# Designing a minibinder against D-aminoacyl-tRNA deacylase

The target is a bacterial D-aminoacyl-tRNA deacylase.

Target sequence: MRVLLQRVRTASVEAGGEQVAKIGPGLLLLVGFGEADRGDWQSKIDRAAEKLVNLRVFANDRGRLDHSVVDIHGDILAVPQFTLYGKSHKGRRPDFTDAMDPAVASPAFDAFRTALESALGKTVPAGVFGAEMQVTLVNDGPLTLQFEF

Starting binder: GRDTVRAGRDPAEPLSRANLDVPVLVITLWRDGDEYAMDTIEARREGDAIVQKMKLDQRFPTREALLARAEAAAERFRARHPAGATIIISVR

Modelled complex:
């Protein structure tokens, strides 16, 4: 499971020409599941949600990164992103770097969103799984981090 | 299992603050079964901020349709930034 985290002043998602999600200060998460996650993605989403919600990437009164998204009363926007996993080869063995089958990845993404909502204590707006999306953001910092679960 | 906070592949790595002397477009191309797919990520400096615009999970039935759309995206981006633009193409 891979997550690209961006600290944002604002972020929004459009799908089908309509805005489907928007946040103010908080975190934009691009989320991908790999074929290797098929057996254990349920445990990975719980660990990922707990870690990301408690991640201290917001400045305190002294300008040190000491606050979580919860501490600042910030938001999380979750976007499904398959390009965090690439297929490098056709035709020999299952490549553990391959993206998860959409039929399993869609419910895994929905469950991850629910885990984030439970950890954050508020609604987590999301992108649309399998749709063409436009994501617009103002990066805060910038700060961009990658995680592998 | 281990959680890693390691810097994995960052698809936004070409968009690091040090690399925004001009606006940047990153085009990522891949094949997913019988479909061809593209992401486009634009980044520019706007005052003290970095503004990004991403078009994710664009799907095409043919390689020719994908490449034509990628070329059109690059041409439109250059036209919007006549003072200079960087275009990065990644094939996966």
């Amino acid at each position: 499971m891979r997550v690209l985290l961006q600290r944002v002043r604002t972020a929004s998602v459009e799908a089908g020409g309509e805005q489907v999600a928007k946040i103010g200060p908080g975190l934009l998460l691009l989320v991908g599941f790999g074929e290797a996650d098929r057996g254990d993605w349920q445990s990975k989403i719980d660990r990922a949600a707990e870690k990301l919600v408690n991640l201290r990437v917001f400045a305190n009164d002294r300008g040190r990164l000491d606050h979580s998204v919860v501490d600042i009363h910030g938001d999380i926007l979750a976007v499904p992103q398959f390009t965090l996993y690439g297929k490098s080869h056709k035709g020999r063995r299952p490549d553990f770097t391959d993206a998860m089958d959409p039929a399993v990845a869609s419910p895994a993404f929905d469950a991850f969103r629910t885990a984030l909502e439970s950890a954050l204590g508020k609604t987590v707006p999301a992108g649309v799984f399998g749709a063409e999306m436009q994501v617009t953001l103002v990066n805060d910092g910038p700060l961009t981090l990658q995680f592998e679960f | 299992g281990r959680d890693t906070v390691r810097a994995g592949r960052d698809p936004a790595e070409p968009l690091s603050r040090a690399n925004l002397d001009v606006p940047v477009l990153v085009i990522t191309l891949w094949r997913d079964g019988d479909e061809y797919a593209m992401d486009t990520i634009e980044a520019r400096r706007e005052g003290d901020a970095i503004v990004q615009k991403m078009k994710l999970d664009q799907r095409f039935p043919t390689r020719e349709a994908l490449l034509a759309r990628a070329e059109a995206a690059a041409e439109r981006f250059r036209a919007r930034h006549p003072a200079g633009a960087t275009i990065i193409i990644s094939v996966r």

All structures here are models, so read every effect on binding as a prediction rather than a measurement.

## The strand pairing and nearby loops

If the binder were built with Arg31→Lys + Leu56→Tyr + Gln58→Arg, would it beat the starting design? Probably not; it is predicted to fall short, so the start remains the working design. Leu56 pairs its backbone with the target's Met133 and rests on Val135, Gln58 lies against the target's Glu132, and Arg31 has no lasting contact. The variant has no reliable placement, so crowding by tyrosine is only a guess.

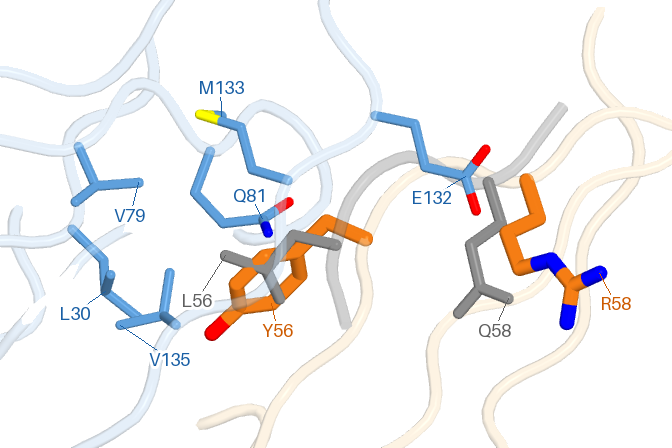
Leu56→Tyr and Gln58→Arg near the target's Glu132, Met133 and Val135, with old side chains gray, new ones orange and target residues blue. The close-ups each come from a single predicted structure, whose polar contacts are dashed; the text follows the consensus of the predictions, so the two can differ.

Should Arg9→His + Pro11→Tyr + Ile50→Trp be avoided? Yes, predicted binding drops sharply. The binder's Arg9 hydrogen-bonds through its backbone to the target's Gln146, Pro11 sits on the target's Leu4 and Leu84, and Ile50 pairs with the target's Asn139 while touching Pro142. Large rings may not fit these sites, though the variant's position is too uncertain to tell.

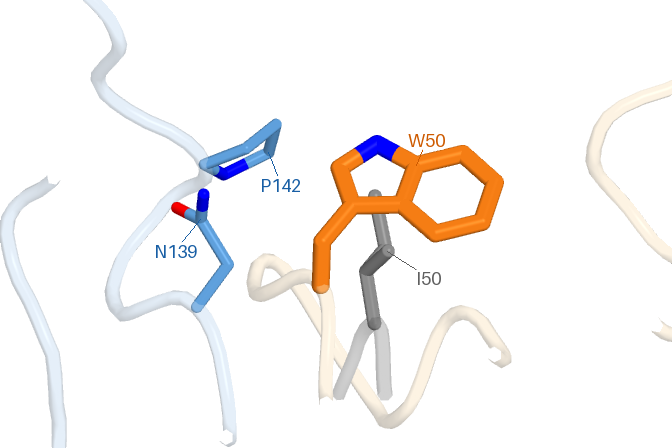
Ile50→Trp overlaid on the earlier pose, beside the target's Asn139 and Pro142.

Gly8→Thr + Arg9→His + Ile50→Thr: keep or toss? Toss; modelled binding worsens, and no clear binding arrangement emerges. The binder's Gly8 only grazes the target's Gln146. Threonine there could restrict the loop, while at binder position 50 it offers the target's Pro142 a more polar neighbour.

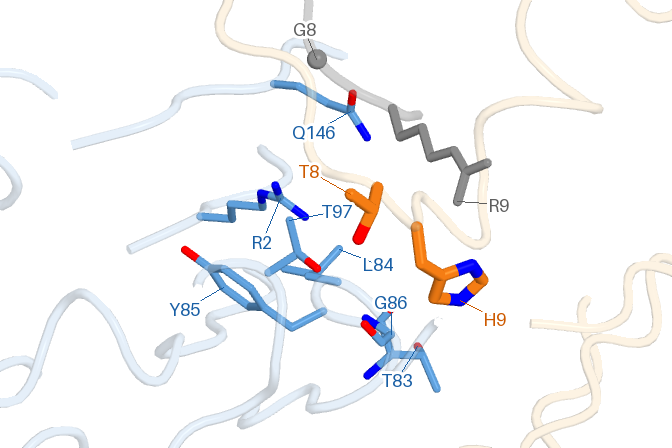
Gly8→Thr and Arg9→His overlaid on the earlier pose, near the target's Arg2, Leu84 and Gln146.

Does Val5→Asp + Asp10→Arg + Gln52→Leu make the binder stick better? No, it is predicted to bind much worse, with no dependable pose. The binder's Val5 covers the target's Phe147, and Asp10 meets the target's Gln146. The binder's Gln52 hydrogen-bonds to the target's Gln6 and Asn139, which a leucine side chain cannot do. That loss, or a charge against the phenylalanine, could contribute.

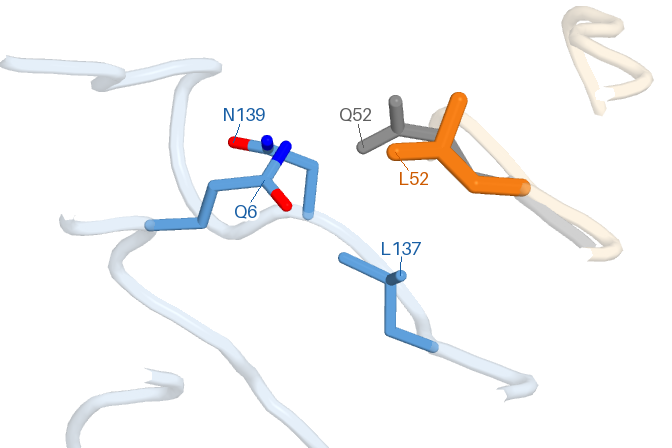
Gln52→Leu overlaid on the earlier pose, among the target's Gln6, Leu137 and Asn139.

Would a binder with Asp48→Glu + Lys53→Gly + Asp57→Asn outdo the working design? Probably not; it is expected to fall far short, and its placement is unresolved. Asp48 forms a salt bridge with the target's Arg9, Lys53 leans on the target's Gln134, and Asp57 makes only glancing contacts. Glutamate keeps the charge but changes the reach, and glycine may loosen the binder's pairing strand.

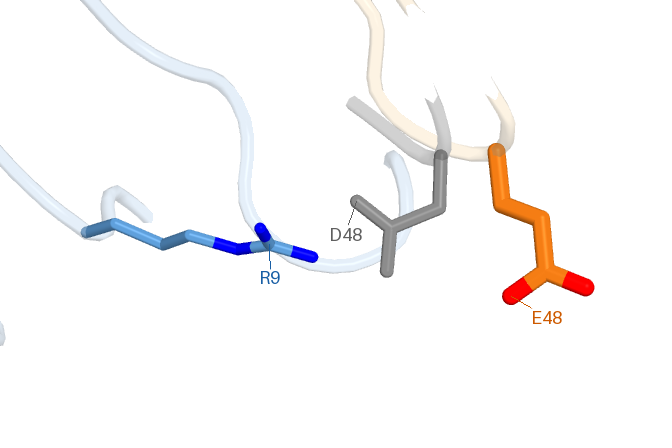
Asp48→Glu overlaid on the earlier pose, next to the target's Arg9.

## The binder's first helix and its sheet

Should Ser16→Met + Asp57→Gly be avoided? No, predicted binding rises greatly, and this becomes the working design. Ser16 has no stable contact, whereas methionine reaches the target's Thr144 and Gln146. Gly57 just brushes the target's Ala131 and Glu132, and may ease the binder's turn or remove repulsion from that glutamate. Elsewhere, the binder's Thr28 meets the target's Thr83, while Pro11 leaves the target's Leu84 and Gln52 loses its bond to the target's Asn139. Neither swap can claim the gain alone.

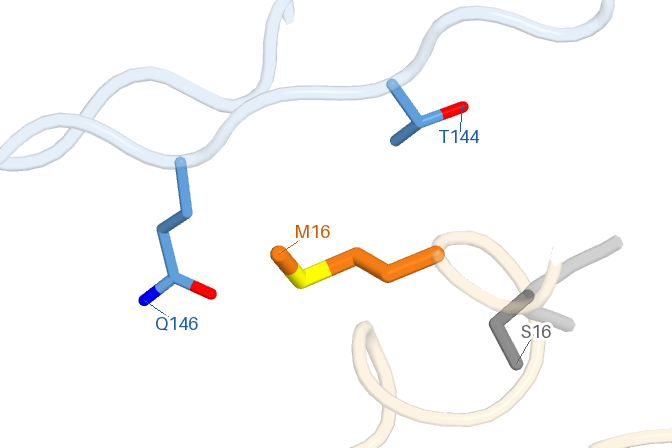
Ser16→Met by the target's Thr144 and Gln146, with the old binder overlaid on the new pose.

Keep or toss Asp10→His + Trp30→Val + Ile50→Val? Keep; computed binding improves, and all three swaps join the working design. His10 has no firm contact in this model. The valines preserve contacts with less bulk: Val30 with the target's Thr83, and Val50 with its Asn139 backbone and Pro142. The binder may therefore seat better: its Ala37 and Arg59 now meet the target's Phe82, and its Gln52 regains the bond to Asn139, though its Thr28 leaves Thr83.

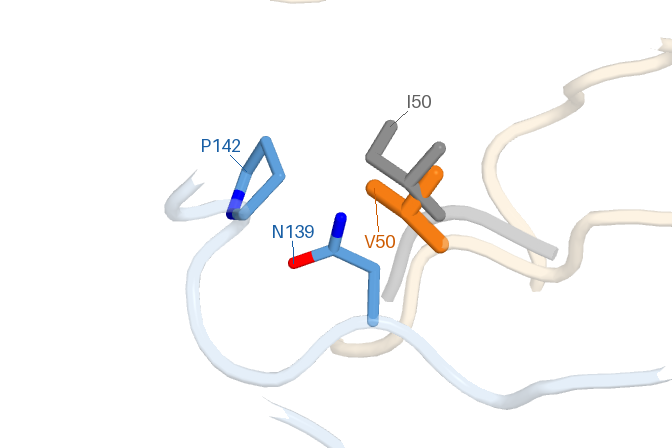
Ile50→Val beside the target's Asn139 and Pro142.

Does Val50→Ala + Lys55→His + Gly57→Asp tighten binding? No, the prediction is much weaker binding, without a settled pose. Alanine may be too short to cover the target's Pro142, and aspartate returns a negative charge near its Glu132. The binder's Lys55 only skims the target's Met133 and Gln134, so contacts say little about that swap.

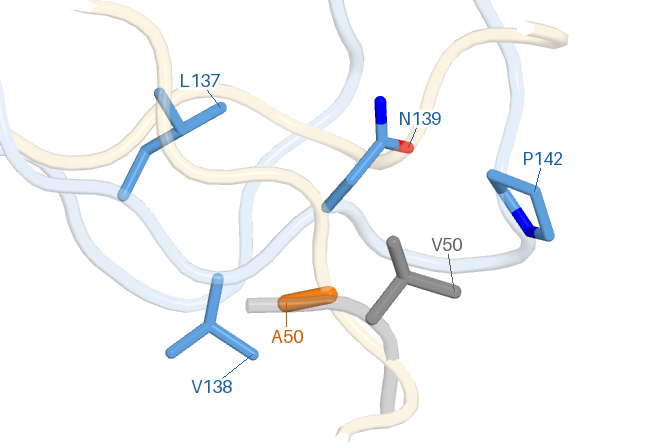
Val50→Ala overlaid on the earlier pose, near the target's Asn139 and Pro142.

## Around the target's Gln81 and Thr83

If built, would Val30→His + Asp34→Glu + Leu56→Met beat the working design? Probably not; it is predicted to bind less well. His30 still touches the target's Thr83, and Met56 keeps the backbone pairing while reaching the target's Val79, Gln81 and Val135. Glu34 loses a faint contact with the target's His89 and Lys90. The binder's Arg59 gains a bond to the target's Gly130 backbone, but it and Ala37 both leave the target's Phe82, which may outweigh the gains.

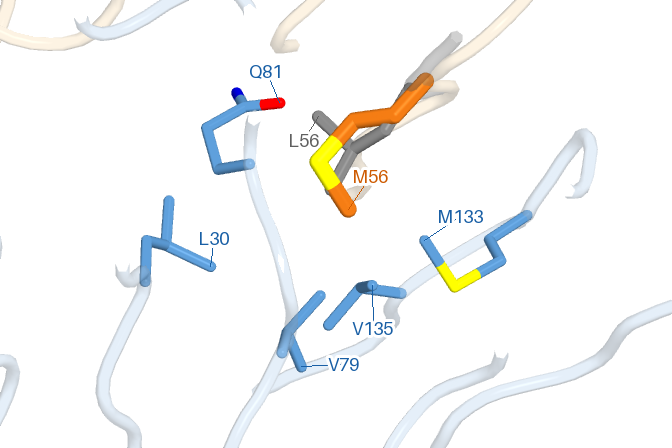
Leu56→Met among the target's Val79, Gln81, Met133 and Val135.

Is Arg31→Glu + Asp34→Glu + Leu56→Met one to avoid? Yes, modelled binding drops. In the working design, Arg31 hydrogen-bonds to and lies against the target's His89; glutamate merely grazes the target's Lys87. Glu34 again makes no lasting contact, and Met56 reaches the target's Leu30, Val79 and Gln81. Losing His89 may matter, but so may the two swaps shared with the previous design.

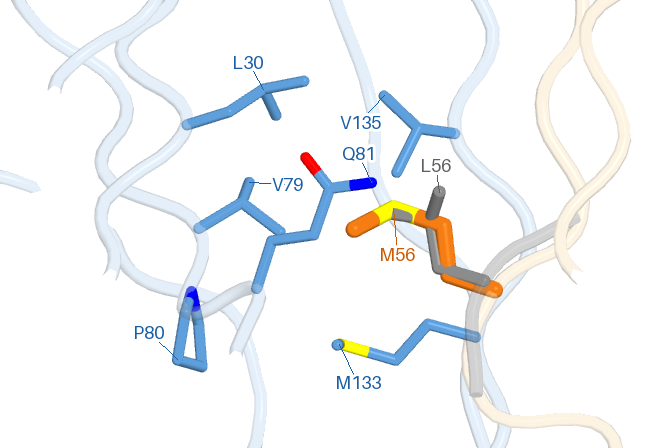
Leu56→Met near the target's Leu30, Val79 and Gln81.

Asp39→Ser + Asp48→Tyr + Arg92→Val: keep or toss? Toss; predicted binding is far worse. Asp39 hydrogen-bonds to the target's Gln81 and Thr83, but the shorter serine holds only Thr83. Tyr48, like the aspartate in this pose, hardly meets the target's Arg9. Val92 trades bonds to the target's Thr83 and Leu84 backbone for contact with Gly86. The binder's Gln52 also loses its bond to the target's Asn139, so a thinner polar network is a plausible cause.

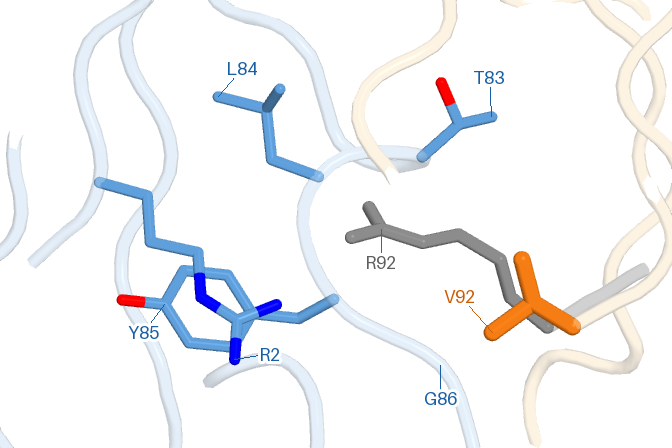
Arg92→Val near the target's Arg2, Thr83, Leu84 and Gly86.

Does Asp39→His + Arg45→Ala + Lys53→Tyr help the binder hold on? No, it is expected to weaken binding. His39 retains the target's Thr83 but, like serine, misses Gln81, suggesting that aspartate suits this pair best. Tyr53 keeps lysine's contact with the target's Gln134, and neither side chain at binder position 45 engages steadily. The binder's Ala37 also slips off the target's Phe82.

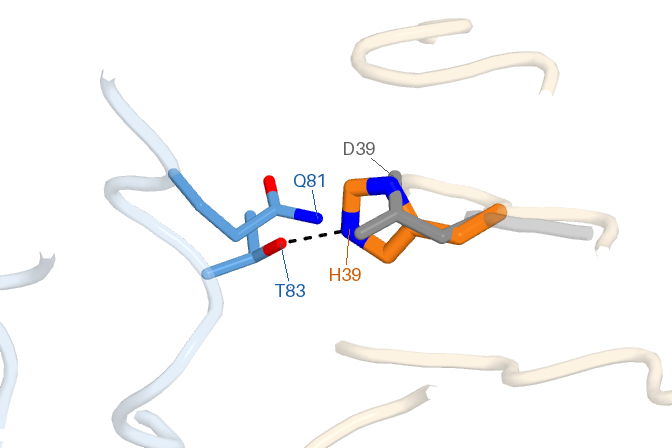
Asp39→His beside the target's Gln81 and Thr83.

## The target's last strand and the binder's edge

Would Pro14→Val + Met16→Gln + Ala83→Asp, once built, surpass the working design? Probably not; they are predicted to be about even, and the swaps are not adopted. Gln16 keeps contact with the target's Thr144, hydrogen-bonds to it and to the Pro142 backbone, and touches Leu143. Binder positions 14 and 83 have no steady contact either way. The added bonds may only repay the cost of taking an amide out of water.

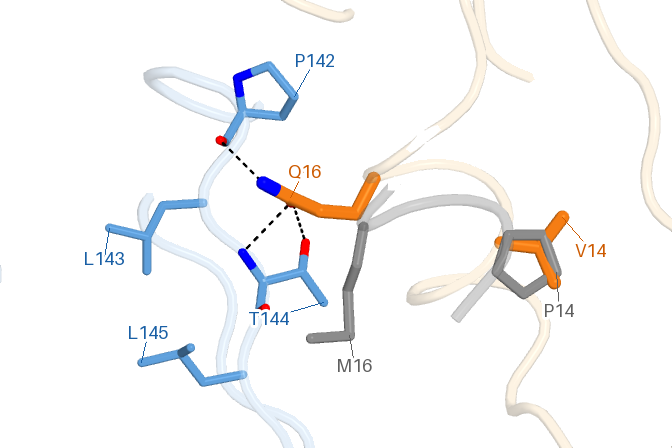
Pro14→Val and Met16→Gln near the target's Pro142, Leu143 and Thr144.

Should Val30→Thr + Val51→Ala + Leu56→Tyr be avoided? Yes, computed binding falls steeply. Thr30 loses valine's contact with the target's Thr83, and the binder's Ala37 leaves the target's Phe82. Ala51 hardly touches the target's Leu137. Tyr56 keeps the backbone pairing and spreads over the target's Leu30, Gln81 and Val135, so the design loses despite wider contact there.

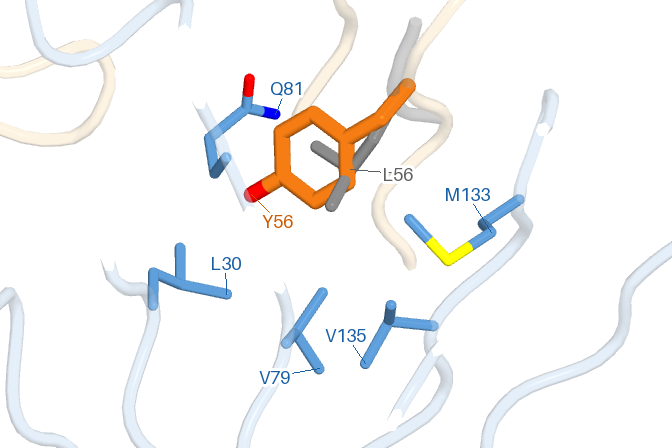
Leu56→Tyr among the target's Leu30, Gln81, Met133 and Val135.

Keep or toss Val51→Glu + Ser90→Pro + Arg92→Gln? Keep; binding is predicted to improve, making this the working design. Arg92 bonds to the target's Thr83 and Leu84 backbone but sits close to its similarly charged Arg2. The neutral Gln92 rests on the target's His89 instead. Relief of repulsion may help, although the earlier design with Val92 shows that removing this charge is no guarantee. Glu51 only skims the target and Pro90 has no regular contact, leaving their contributions unclear.

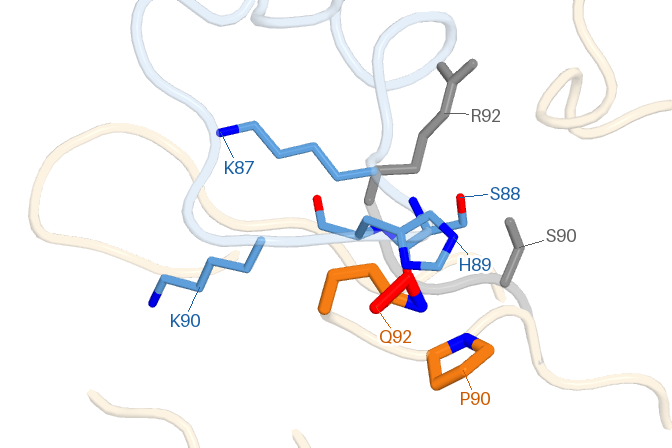
Arg92→Gln and Ser90→Pro by the target's Lys87 to Lys90, with the old binder overlaid on the new pose.

## The hydrophobic patch and the rim

Does Arg45→Leu + Met54→Leu make the binder stick better? No, predicted binding is much worse, and the pose becomes uncertain. Met54 pairs its backbone with the target's Val135 and nestles against Leu30 and Val135, while the binder's Arg45 only brushes the target's Gly141 and Pro142. Branched leucine may fit where flexible methionine sits less comfortably, but the swaps are not tested apart.

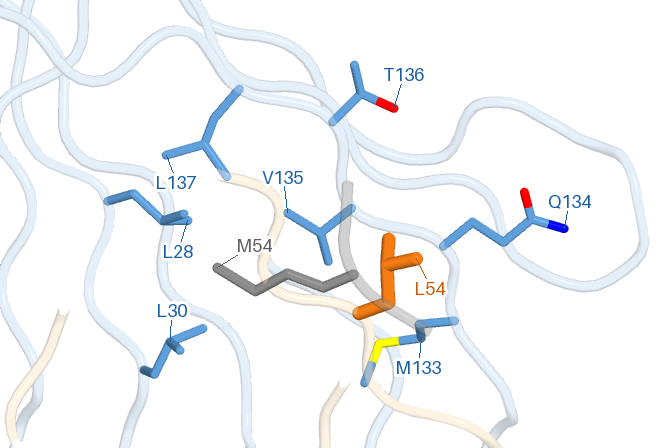
Met54→Leu overlaid on the earlier pose, near the target's Leu30, Val135 and Leu137.

Would a binder carrying Gly1→Ala + Pro11→Ala + Arg59→Met come out ahead? Probably not; modelled binding is about level, so the working design stays. The alanines give up only faint contacts. Met59 lies on the target's Phe82 as arginine does, suggesting that a long side chain matters more there than charge.

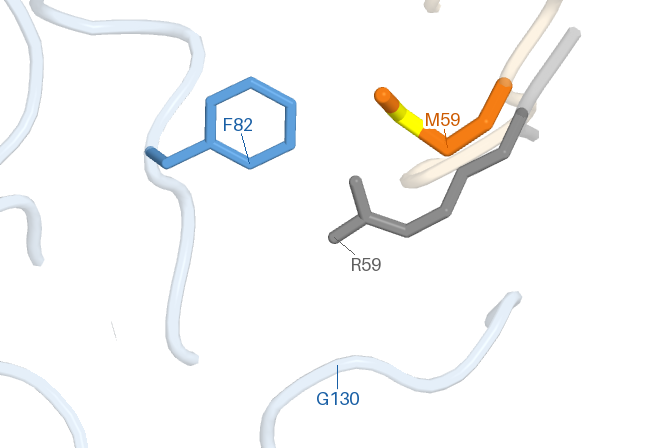
Arg59→Met beside the target's Phe82 and Gly130.

Should His10→Phe + Gln58→Arg be avoided? Not necessarily; the pair is predicted to be neutral, and is not carried forward. His10 now rests on the target's Leu4 and Gln146, while phenylalanine meets Arg2 and Gln146. Arg58 touches the target's Glu132 as glutamine does, with no salt bridge appearing. The binder's Leu56 shifts from the target's Val135 to Gln81. These look like even trades.

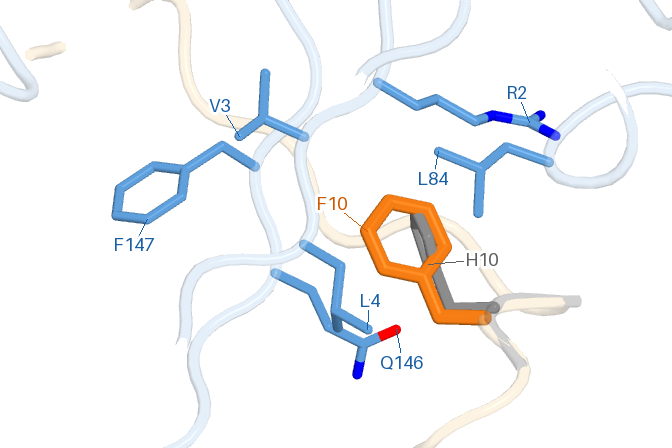
His10→Phe among the target's Arg2, Leu4 and Gln146.

## What the target wants

The best design carries Asp10→His + Ser16→Met + Trp30→Val + Ile50→Val + Val51→Glu + Asp57→Gly + Ser90→Pro + Arg92→Gln. It is predicted to bind far better than the start, with a confidently modelled interface.

Final binder: GRDTVRAGRHPAEPLMRANLDVPVLVITLVRDGDEYAMDTIEARREGDAVEQKMKLGQRFPTREALLARAEAAAERFRARHPAGATIIIPVQ

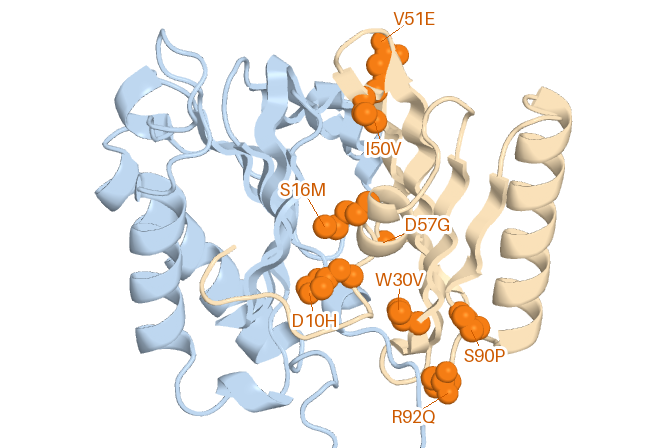
The final complex, with the target pale blue, the binder pale orange and side chains that differ from the start as orange spheres.

Because every swap comes with others, preferences at single positions are inferences. The predictions favor a binder strand whose positions 50, 52, 54 and 56 pair with the target's Asn139, Leu137, Val135 and Met133. Along it they favor a compact valine at 50, glutamine at 52 to bond with the target's Gln6 and Asn139, methionine at 54 against its Leu30 and Val135, and leucine at 56, followed by glycine.

Beside that strand, they favor binder Asp39 linking the target's Gln81 and Thr83, Val30 against Thr83, and Ala37 and a long side chain at 59 against Phe82. Methionine or glutamine at binder position 16 can reach the target's Thr144, and Gln92 suits its His89. The binder's Asp3 and Asp48 form salt bridges with the target's Lys51 and Arg9.

The predictions argue against designs that shorten or branch the side chain at 54, put tyrosine or methionine at 56, place glycine in the pairing strand, drop the bond to the target's Gln81 or uncover its Phe82. Extra contacts at one position are no reason to give up this arrangement.